# Editing a minibinder against dynein axonemal light chain 1

The target was dynein axonemal light chain 1, a component of the motors that drive cilia. Its site lay near the start of the chain shown and comprised a short strand, the loops on either side and a helix.

Target sequence: MGDTLEELWISYNLIEKLKGINYFKKLKVLYMSNNLVNDWDEFMRLADLPLLADLAFVGNPLQEKCAPQSKWIQEVSKRLPDLKKVDGKMVTKAAEEE

Starting 77-residue binder: SEEILIDIVEELKKAFGSPDPNLFEVIEKILKKYPGIKKMRIEYDPKSGEIELVVLMDDVIAYIYASKKGKFIEIRN

Backbone model:
């Protein structure tokens, strides 16, 4: 088992495809801002990461197509409801409020 | 431990120099070879050929900066 990685910072690496990312089953933090991911089919590969809680994705073409930022965060949270933080914004705490 | 970090950088250089790189497959290969890595930062500049690598294994942080001229390695506890 080589899946010990909990945190990966790969911003600015010209990444277009997320094939292989599902290997990292322990990953909790993924910072991949300013890459080249431009469709939701690739983005949804992140759904295979059961522990992912903190995502940075701003500056990818997909994020830029979903402006404003509030729309982007809404679209991400619908698809990845277990995320706690998206691009520096906390997103899930209110579900427990009354 | 310098030998591990140098090997990781060489794998990254090989991958980034290939016509069809897949960073996640390279990281998978690295993790299979060196278990216990918990955090990794990788930054590659294709114009300069520079790679910045930061690796955390247990409580040891290692910083590697590789360029066309050489490598800088810093290990912190």
């Amino acid at each position: 088992m080589g899946d010990t990685l909990e945190e990966l910072w790969i911003s600015y690496n010209l990444i277009e495809k997320l094939k292989g990312i599902n290997y990292f089953k322990k990953l909790k933090v993924l910072y991949m801002s300013n890459n080249l991911v431009n469709d939701w089919d690739e983005f949804m590969r992140l759904a295979d990461l059961p522990l992912l809680a903190d995502l940075a994705f701003v500056g990818n073409p997909l994020q830029e197509k979903c402006a404003p930022q509030s729309k982007w965060i809404q679209e991400v949270s619908k698809r990845l409801p277990d995320l706690k933080k998206v691009d520096g914004k906390m997103v899930t705490k209110a579900a427990e409020e009354e | 431990s310098e030998e591990i970090l140098i090997d990781i950088v060489e794998e990254l250089k090989k991958a980034f120099g290939s016509p069809d790189p897949n960073l996640f497959e390279v990281i998978e290969k690295i993790l299979k070879k060196y278990p216990g890595i918990k955090k990794m930062r990788i930054e590659y500049d294709p114009k300069s050929g520079e790679i910045e690598l930061v690796v955390l294994m247990d409580d040891v942080i290692a910083y590697i900066y590789a360029s066309k001229k050489g490598k800088f390695i810093e290990i912190r506890n």

All structures and outcomes here were computed, and none was measured in a lab. Each candidate was made from the best design so far and compared with it. Residues are the binder's unless marked as the target's.

## Candidate 1: Ser18Glu/Phe24Leu/Arg41Lys

Phe24, in helix 2, lay against target Ile10, Ile15, Leu18, Gly20, Ile21 and Phe24. Arg41, in strand 1, rested on target Trp9, and loop residue Ser18 had no lasting contact. This variant's predicted affinity stayed about level with the start, so it was not kept.

Leu24 reached only target Leu18 and Ile21, Lys41 still met target Trp9, and Glu18 stayed free. The large ring at position 24 appeared dispensable.

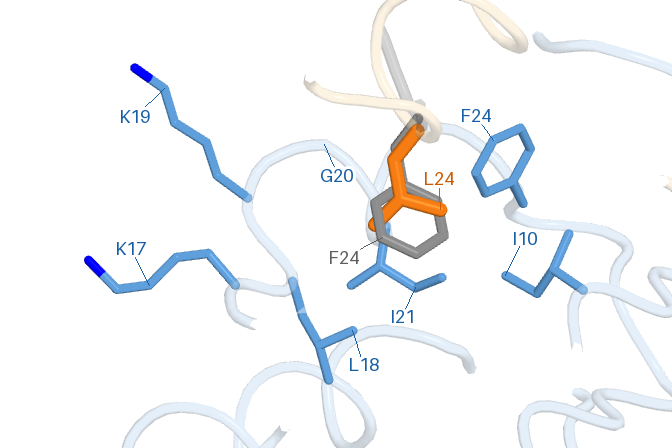
Phe24Leu, with the old side chain gray, the new one orange and target residues, including Leu18 and Ile21, blue. Only one of the repeated predictions is pictured each time, with dashes for its possible hydrogen bonds; the discussion ignores those that don't recur across predictions.

## Candidate 2: Lys39Leu/Pro46Ile

Lys39, in strand 1, formed a salt bridge with target Glu7, and loop residue Pro46 touched target Leu14. The prediction for this pair was that binding went down.

The binder shifted. Ile46 met target Asn13 and Leu14, and the Leu39 backbone bonded to target Thr4, but the salt bridge vanished, and Ile27 and Leu31 lost target Leu8 and Leu5, respectively. Removing the charge pair may have hurt, as may replacing a rigid proline.

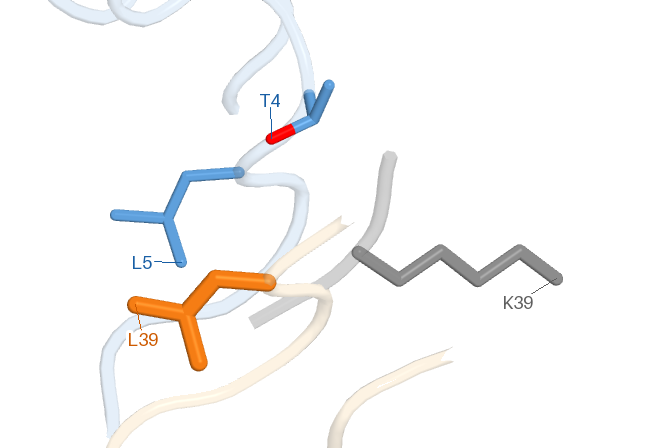
Lys39Leu near target Thr4 and Leu5, with the old binder overlaid on the new pose.

## Candidate 3: Ile6Lys/Phe24Pro

Ile6, in helix 1, made no regular contact, while Phe24 covered the hydrophobic patch around target Leu18. The binder bearing these edits was predicted to stick about as well as the start, which stayed in place.

Lys6 remained off the interface. Pro24 kept target Leu18, Gly20 and Ile21, Leu23 gained target Ile15, and Glu25 formed a salt bridge with target Lys19. These gains perhaps offset the missing aromatic ring.

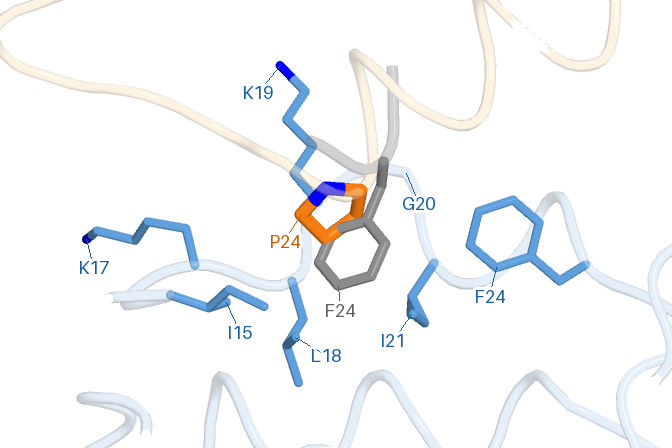
Phe24Pro beside target Leu18, Lys19, Gly20 and Ile21.

## Candidate 4: Asn22Asp/Ile27Glu/Arg41Phe

Loop residue Asn22 hydrogen-bonded to the backbone of target Lys19. Ile27, in helix 2, leaned on target Leu8 and Phe24, and Arg41 on target Trp9. So edited, the binder was expected to bind far less readily.

No reliable placement emerged. A charge facing two hydrophobic side chains made Glu27 a likely culprit, though it was not tested alone.

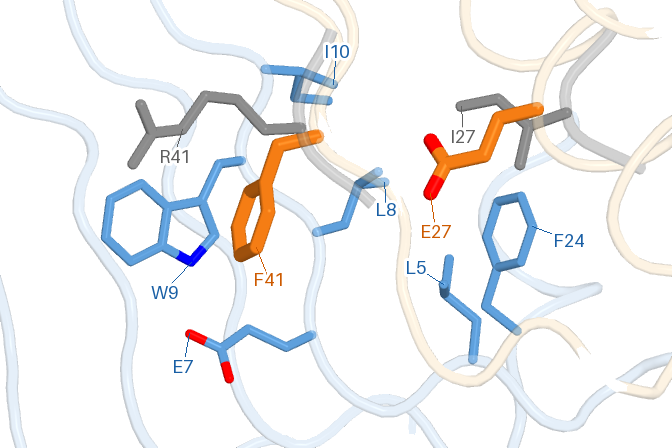
Ile27Glu/Arg41Phe overlaid on the earlier pose, near target Leu8, Trp9 and Phe24.

## Candidate 5: Leu5Met/Phe16Tyr/Pro21Phe

Phe16, in helix 1, grazed target Asn13. Neither Leu5, in the same helix, nor loop residue Pro21 held a contact. Predicted affinity rose above that of the start, and all three edits were carried forward.

Tyr16 hydrogen-bonded to target Asn13, while Met5 and Phe21 stayed clear. Ile42 gained target Ile10, and Tyr44 lost its backbone bond to target Asn13. Tyrosine's hydroxyl suits an amide partner and plausibly helped, but the other edits could have acted through the fold.

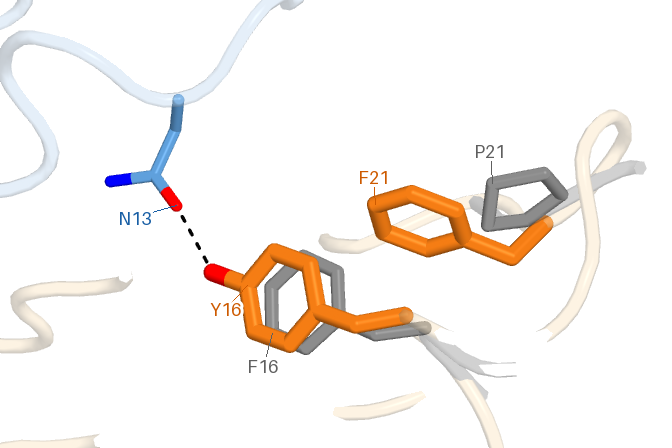
Phe16Tyr/Pro21Phe shown with target Asn13.

## Candidate 6: Phe24Pro/Glu52Lys

Phe24 still spanned the hydrophobic patch, and Glu52, in strand 2, lay outside the interface. The computed verdict was that binding went up, making this the best design so far.

Pro24 again met target Leu18, Gly20 and Ile21, and Glu25 again paired with target Lys19. Lys52 found no partner. Since the same proline brought no gain in candidate 3, the difference may have come from the companion or inherited edits; the contacts did not settle it.

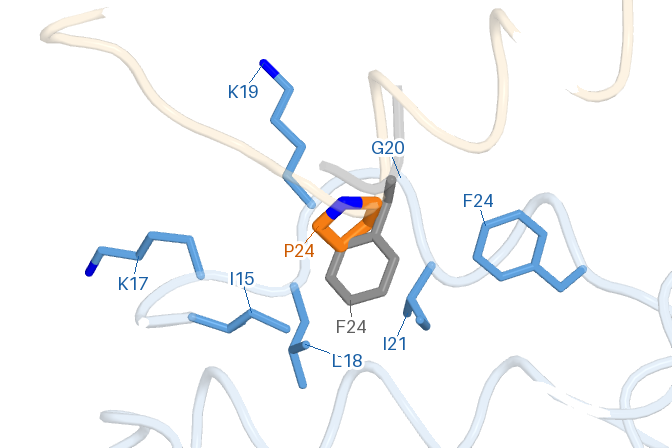
Phe24Pro among target Leu18, Lys19, Gly20 and Ile21.

## Candidate 7: Glu28Gln/Arg41Tyr

Glu28, in helix 2, lay against target Tyr23, and Arg41 against target Trp9. The binder carrying this pair was modelled as sticking less well than the best design so far.

Both replacements kept their partners, so the contacts left the drop unexplained. Each edit removed a charge, which might have mattered at longer range.

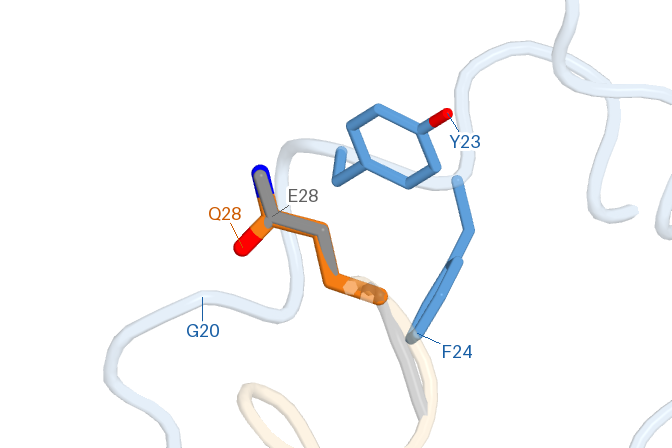
Glu28Gln beside target Gly20, Tyr23 and Phe24.

## Candidate 8: Leu23Ile/Met40Glu

Leu23, in helix 2, touched target Ile10, Asn13 and Ile15. Met40, in strand 1, paired its backbone with target Glu7 and Trp9 and nestled against target Leu8. With these edits, the binder was predicted to engage far less readily.

Its position became uncertain. Glutamate probably suited the nonpolar surroundings of target Leu8 poorly, although isoleucine's different branching could also have contributed.

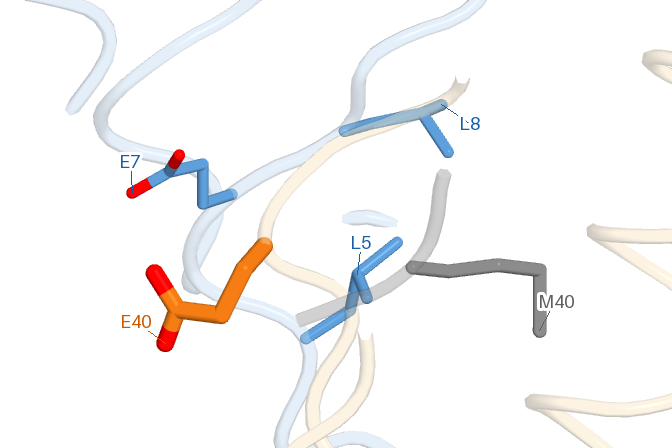
Met40Glu superimposed on the earlier pose, near target Leu5, Glu7 and Leu8.

## Candidate 9: Asn22Tyr/Leu23Glu

Asn22 now only brushed target Lys17 and Lys19, while Leu23 sat against target Ile10, Asn13 and Ile15. This variant's computed affinity sank far below the best design so far.

There was no dependable complex to inspect. Burying a carboxylate against two target isoleucines would be costly, and the bulkier Tyr22 may have added strain.

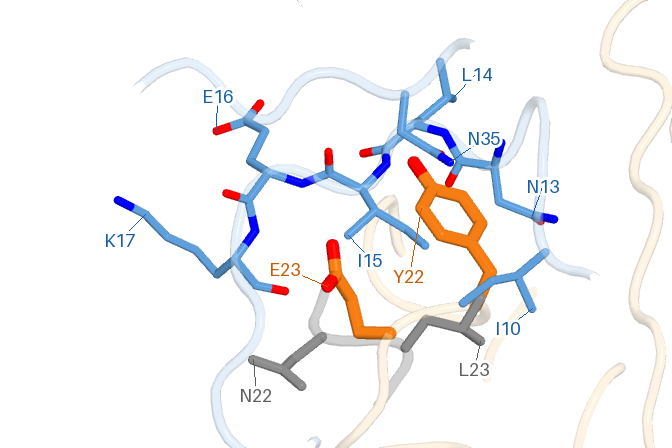
Asn22Tyr/Leu23Glu placed on the earlier pose, near target Ile10, Asn13, Ile15 and Lys17.

## Candidate 10: Pro24Val/Lys71Ile

Pro24 contacted target Leu18, Gly20 and Ile21, whereas Lys71, in strand 4, had no stable partner. The prediction was that binding went up, and both edits were kept.

Val24 retained those contacts and added target Phe24, while Ile71 stayed off the interface. Fuller coverage of the patch than proline gave was a plausible reason, though an indirect effect of Ile71 remained possible.

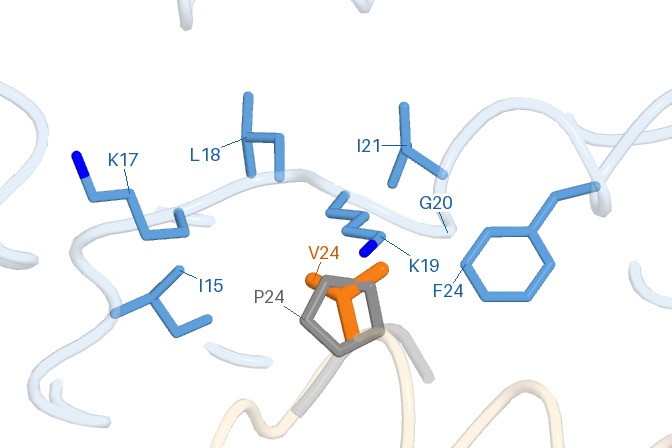
Pro24Val facing target Leu18, Gly20, Ile21 and Phe24.

## Candidate 11: Tyr16Gln/Glu28Asp/Ile37Leu

Tyr16 bonded to target Asn13, Glu28 touched target Tyr23, and the backbone of loop residue Ile37 bonded to target Thr4 and Leu5. The binder bearing this trio was expected to stick far worse than the best design so far.

It could not be placed reliably. Shorter side chains at 16 and 28 may have missed their partners, or Leu37 may have disturbed the loop.

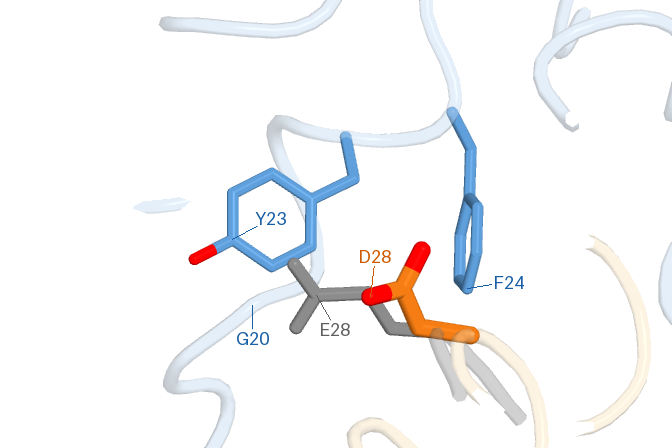
Glu28Asp with target Gly20, Tyr23 and Phe24.

## Candidate 12: Asn22Asp/Ile27Ala/Arg41Thr

Asn22 bonded to the backbone of target Lys19, Ile27 met target Leu8 and Phe24, and Arg41 met target Trp9. After these edits, the modelled binder bound far less readily.

Asp22 lost the hydrogen bond, Ala27 only skimmed target Phe24, and Val24 lost that same ring. Thr41 still touched target Trp9. Thinner hydrophobic packing and the loss of asparagine's hydrogen-bond donor were both credible causes.

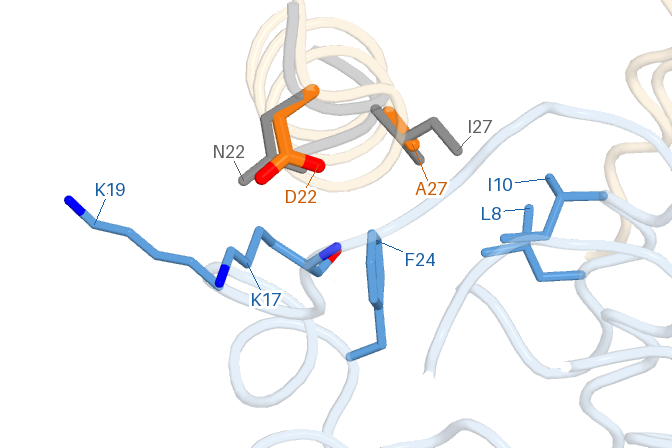
Asn22Asp/Ile27Ala near target Leu8, Lys17, Lys19 and Phe24.

## Candidate 13: Tyr16Arg/Val24Lys

Tyr16 hydrogen-bonded to target Asn13, and Val24 covered target Leu18, Gly20, Ile21 and Phe24. Predicted affinity fell far below the best design so far.

No convincing arrangement was found. Lysine probably paid a penalty for bringing charge to the hydrophobic patch, but losing Tyr16 could also have mattered.

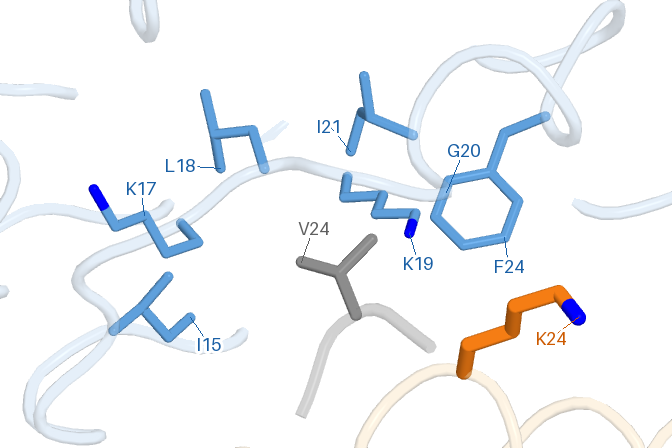
Val24Lys overlaid on the earlier pose, facing target Leu18, Ile21 and Phe24.

## Candidate 14: Val24Phe/Arg41Ile

Val24 occupied the patch around target Leu18, and Arg41 lay on target Trp9. Computed binding was roughly flat, so candidate 10 remained the best design so far.

Phe24 added target Ile10 and Ile15, and Ile41 kept target Trp9. Among other shifts, Leu23 lost target Ile15 and Glu25 lost target Lys19. The edits seemed to redistribute packing without improving it.

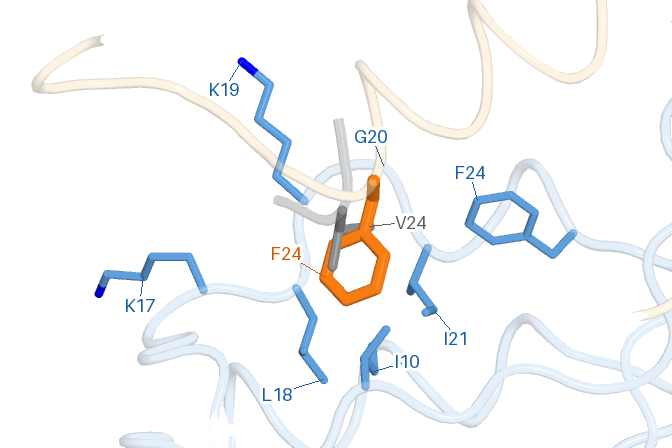
Val24Phe against target Ile10, Leu18, Ile21 and Phe24.

## Candidate 15: Asn22Asp/Val24Lys/Arg41Thr

Asn22 held the backbone of target Lys19, Val24 sat on the hydrophobic patch, and Arg41 touched target Trp9. This binder was predicted to stick far worse than the best design so far.

Its placement was unresolved. Lys24 was again suspect, but both companion edits had also appeared in candidate 12, so blame could not be assigned.

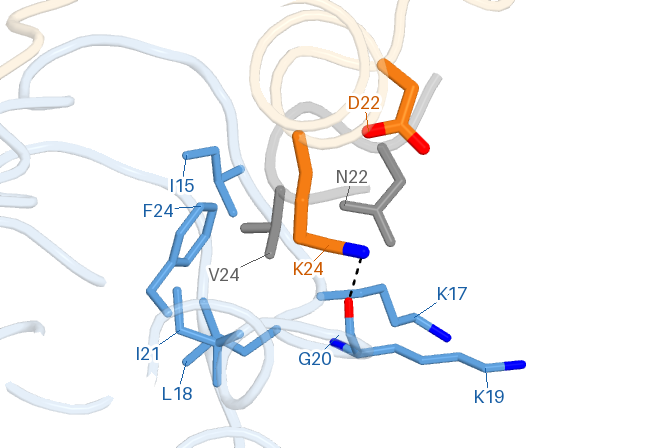
Asn22Asp/Val24Lys near target Lys17, Leu18, Lys19 and Ile21.

## Candidate 16: Tyr16Ser/Asn22Asp/Met40Tyr

Tyr16 and Asn22 bonded to target Asn13 and Lys19, respectively, while Met40 paired with the target strand and touched its Leu8. With these replacements, the binder was expected to bind far less readily.

No trustworthy complex resulted. Ser16 and Asp22 may have forfeited the hydrogen bonds, and a rigid ring may have fitted poorly where flexible methionine had been.

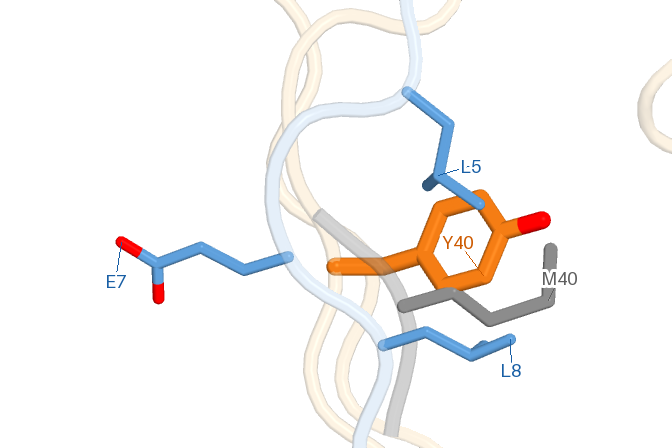
Met40Tyr set on the earlier pose, beside target Leu5, Glu7 and Leu8.

## Candidate 17: Lys32Trp/Gly36Leu

Lys32, in helix 2, rested on target Tyr23, and the backbone of loop residue Gly36 bonded to target Thr4. Modelled affinity dropped below the best design so far.

Trp32 touched target Met1 and Tyr23, hydrogen-bonding to the latter. Leu36 merely grazed target Thr4, which now bonded to the Pro35 backbone. The added contacts did not translate into a gain, perhaps because the loop needed glycine's backbone freedom.

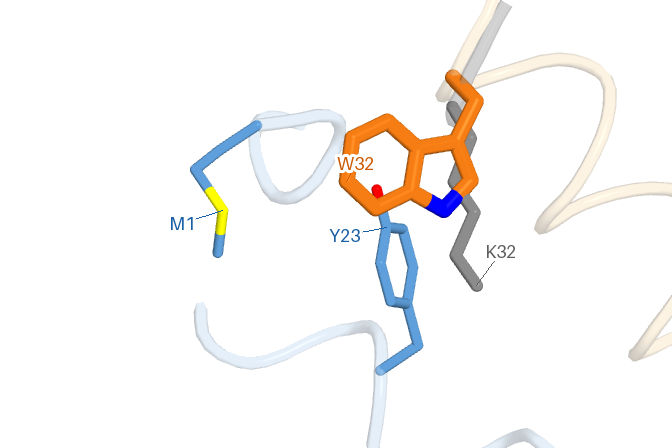
Lys32Trp next to target Met1 and Tyr23.

## Candidate 18: Val24Lys/Ile37Val

Val24 covered the hydrophobic patch, and the Ile37 backbone held target Thr4 and Leu5. The prediction was that binding went sharply down.

No bound position was well supported. Every candidate containing Lys24 had now fallen steeply, suggesting that the patch disfavored its charge, although Val37 could have contributed.

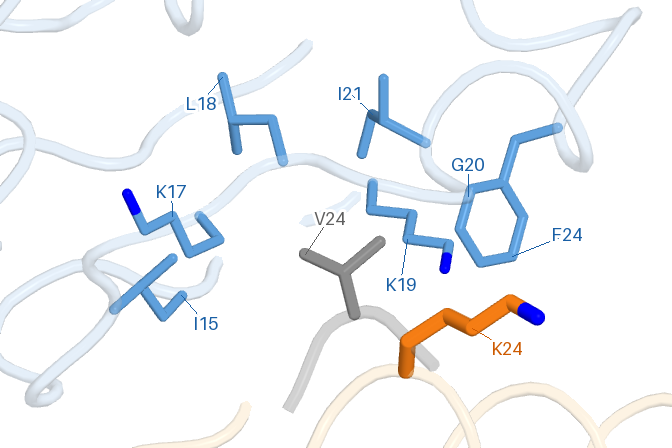
Val24Lys with target Leu18, Gly20, Ile21 and Phe24.

## The resulting design

Candidate 10 was the overall best, predicted to bind far better than the start and with a confidently modelled interface. It carried Leu5Met/Phe16Tyr/Pro21Phe/Phe24Val/Glu52Lys/Lys71Ile, of which only Tyr16 and Val24 consistently touched the target.

Final sequence: SEEIMIDIVEELKKAYGSPDFNLVEVIEKILKKYPGIKKMRIEYDPKSGEIKLVVLMDDVIAYIYASKKGIFIEIRN

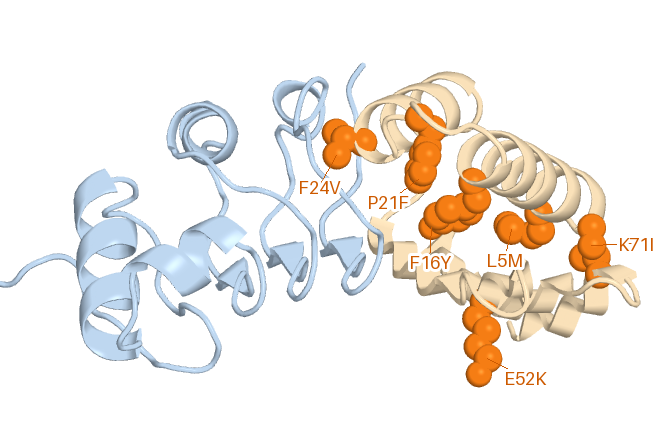
The final complex, with the target pale blue, the binder pale orange and side chains that differ from the start as orange spheres.

## What this target wants from a binder

The predictions favored a binder that laid the backbone of residues 36 to 42 along target Thr4 to Trp9, with Met40 against target Leu8 and Lys39 opposite target Glu7. Alongside, they favored a nonpolar face on helix 2: Leu23 on target Ile10 and Ile15, Ile27 on target Leu8 and Phe24, and Leu31 on target Leu5, Tyr23 and Phe24. Position 24 accepted nonpolar side chains of several sizes, and valine was enough.

At the rim, the favored design had Tyr16 bonding to target Asn13, Asn22 bonding to the backbone of target Lys19, and Glu28 and Lys32 against target Tyr23. Position 41 reached target Trp9 with varied side chains.

Because edits always came in groups, the warnings are inferences. The predictions argued most strongly against charge at 23, 24, 27 or 40, and also against shrinking Ile27, a ring at 40, aspartate at 22, and giving up Tyr16, Gly36 or the Lys39 salt bridge.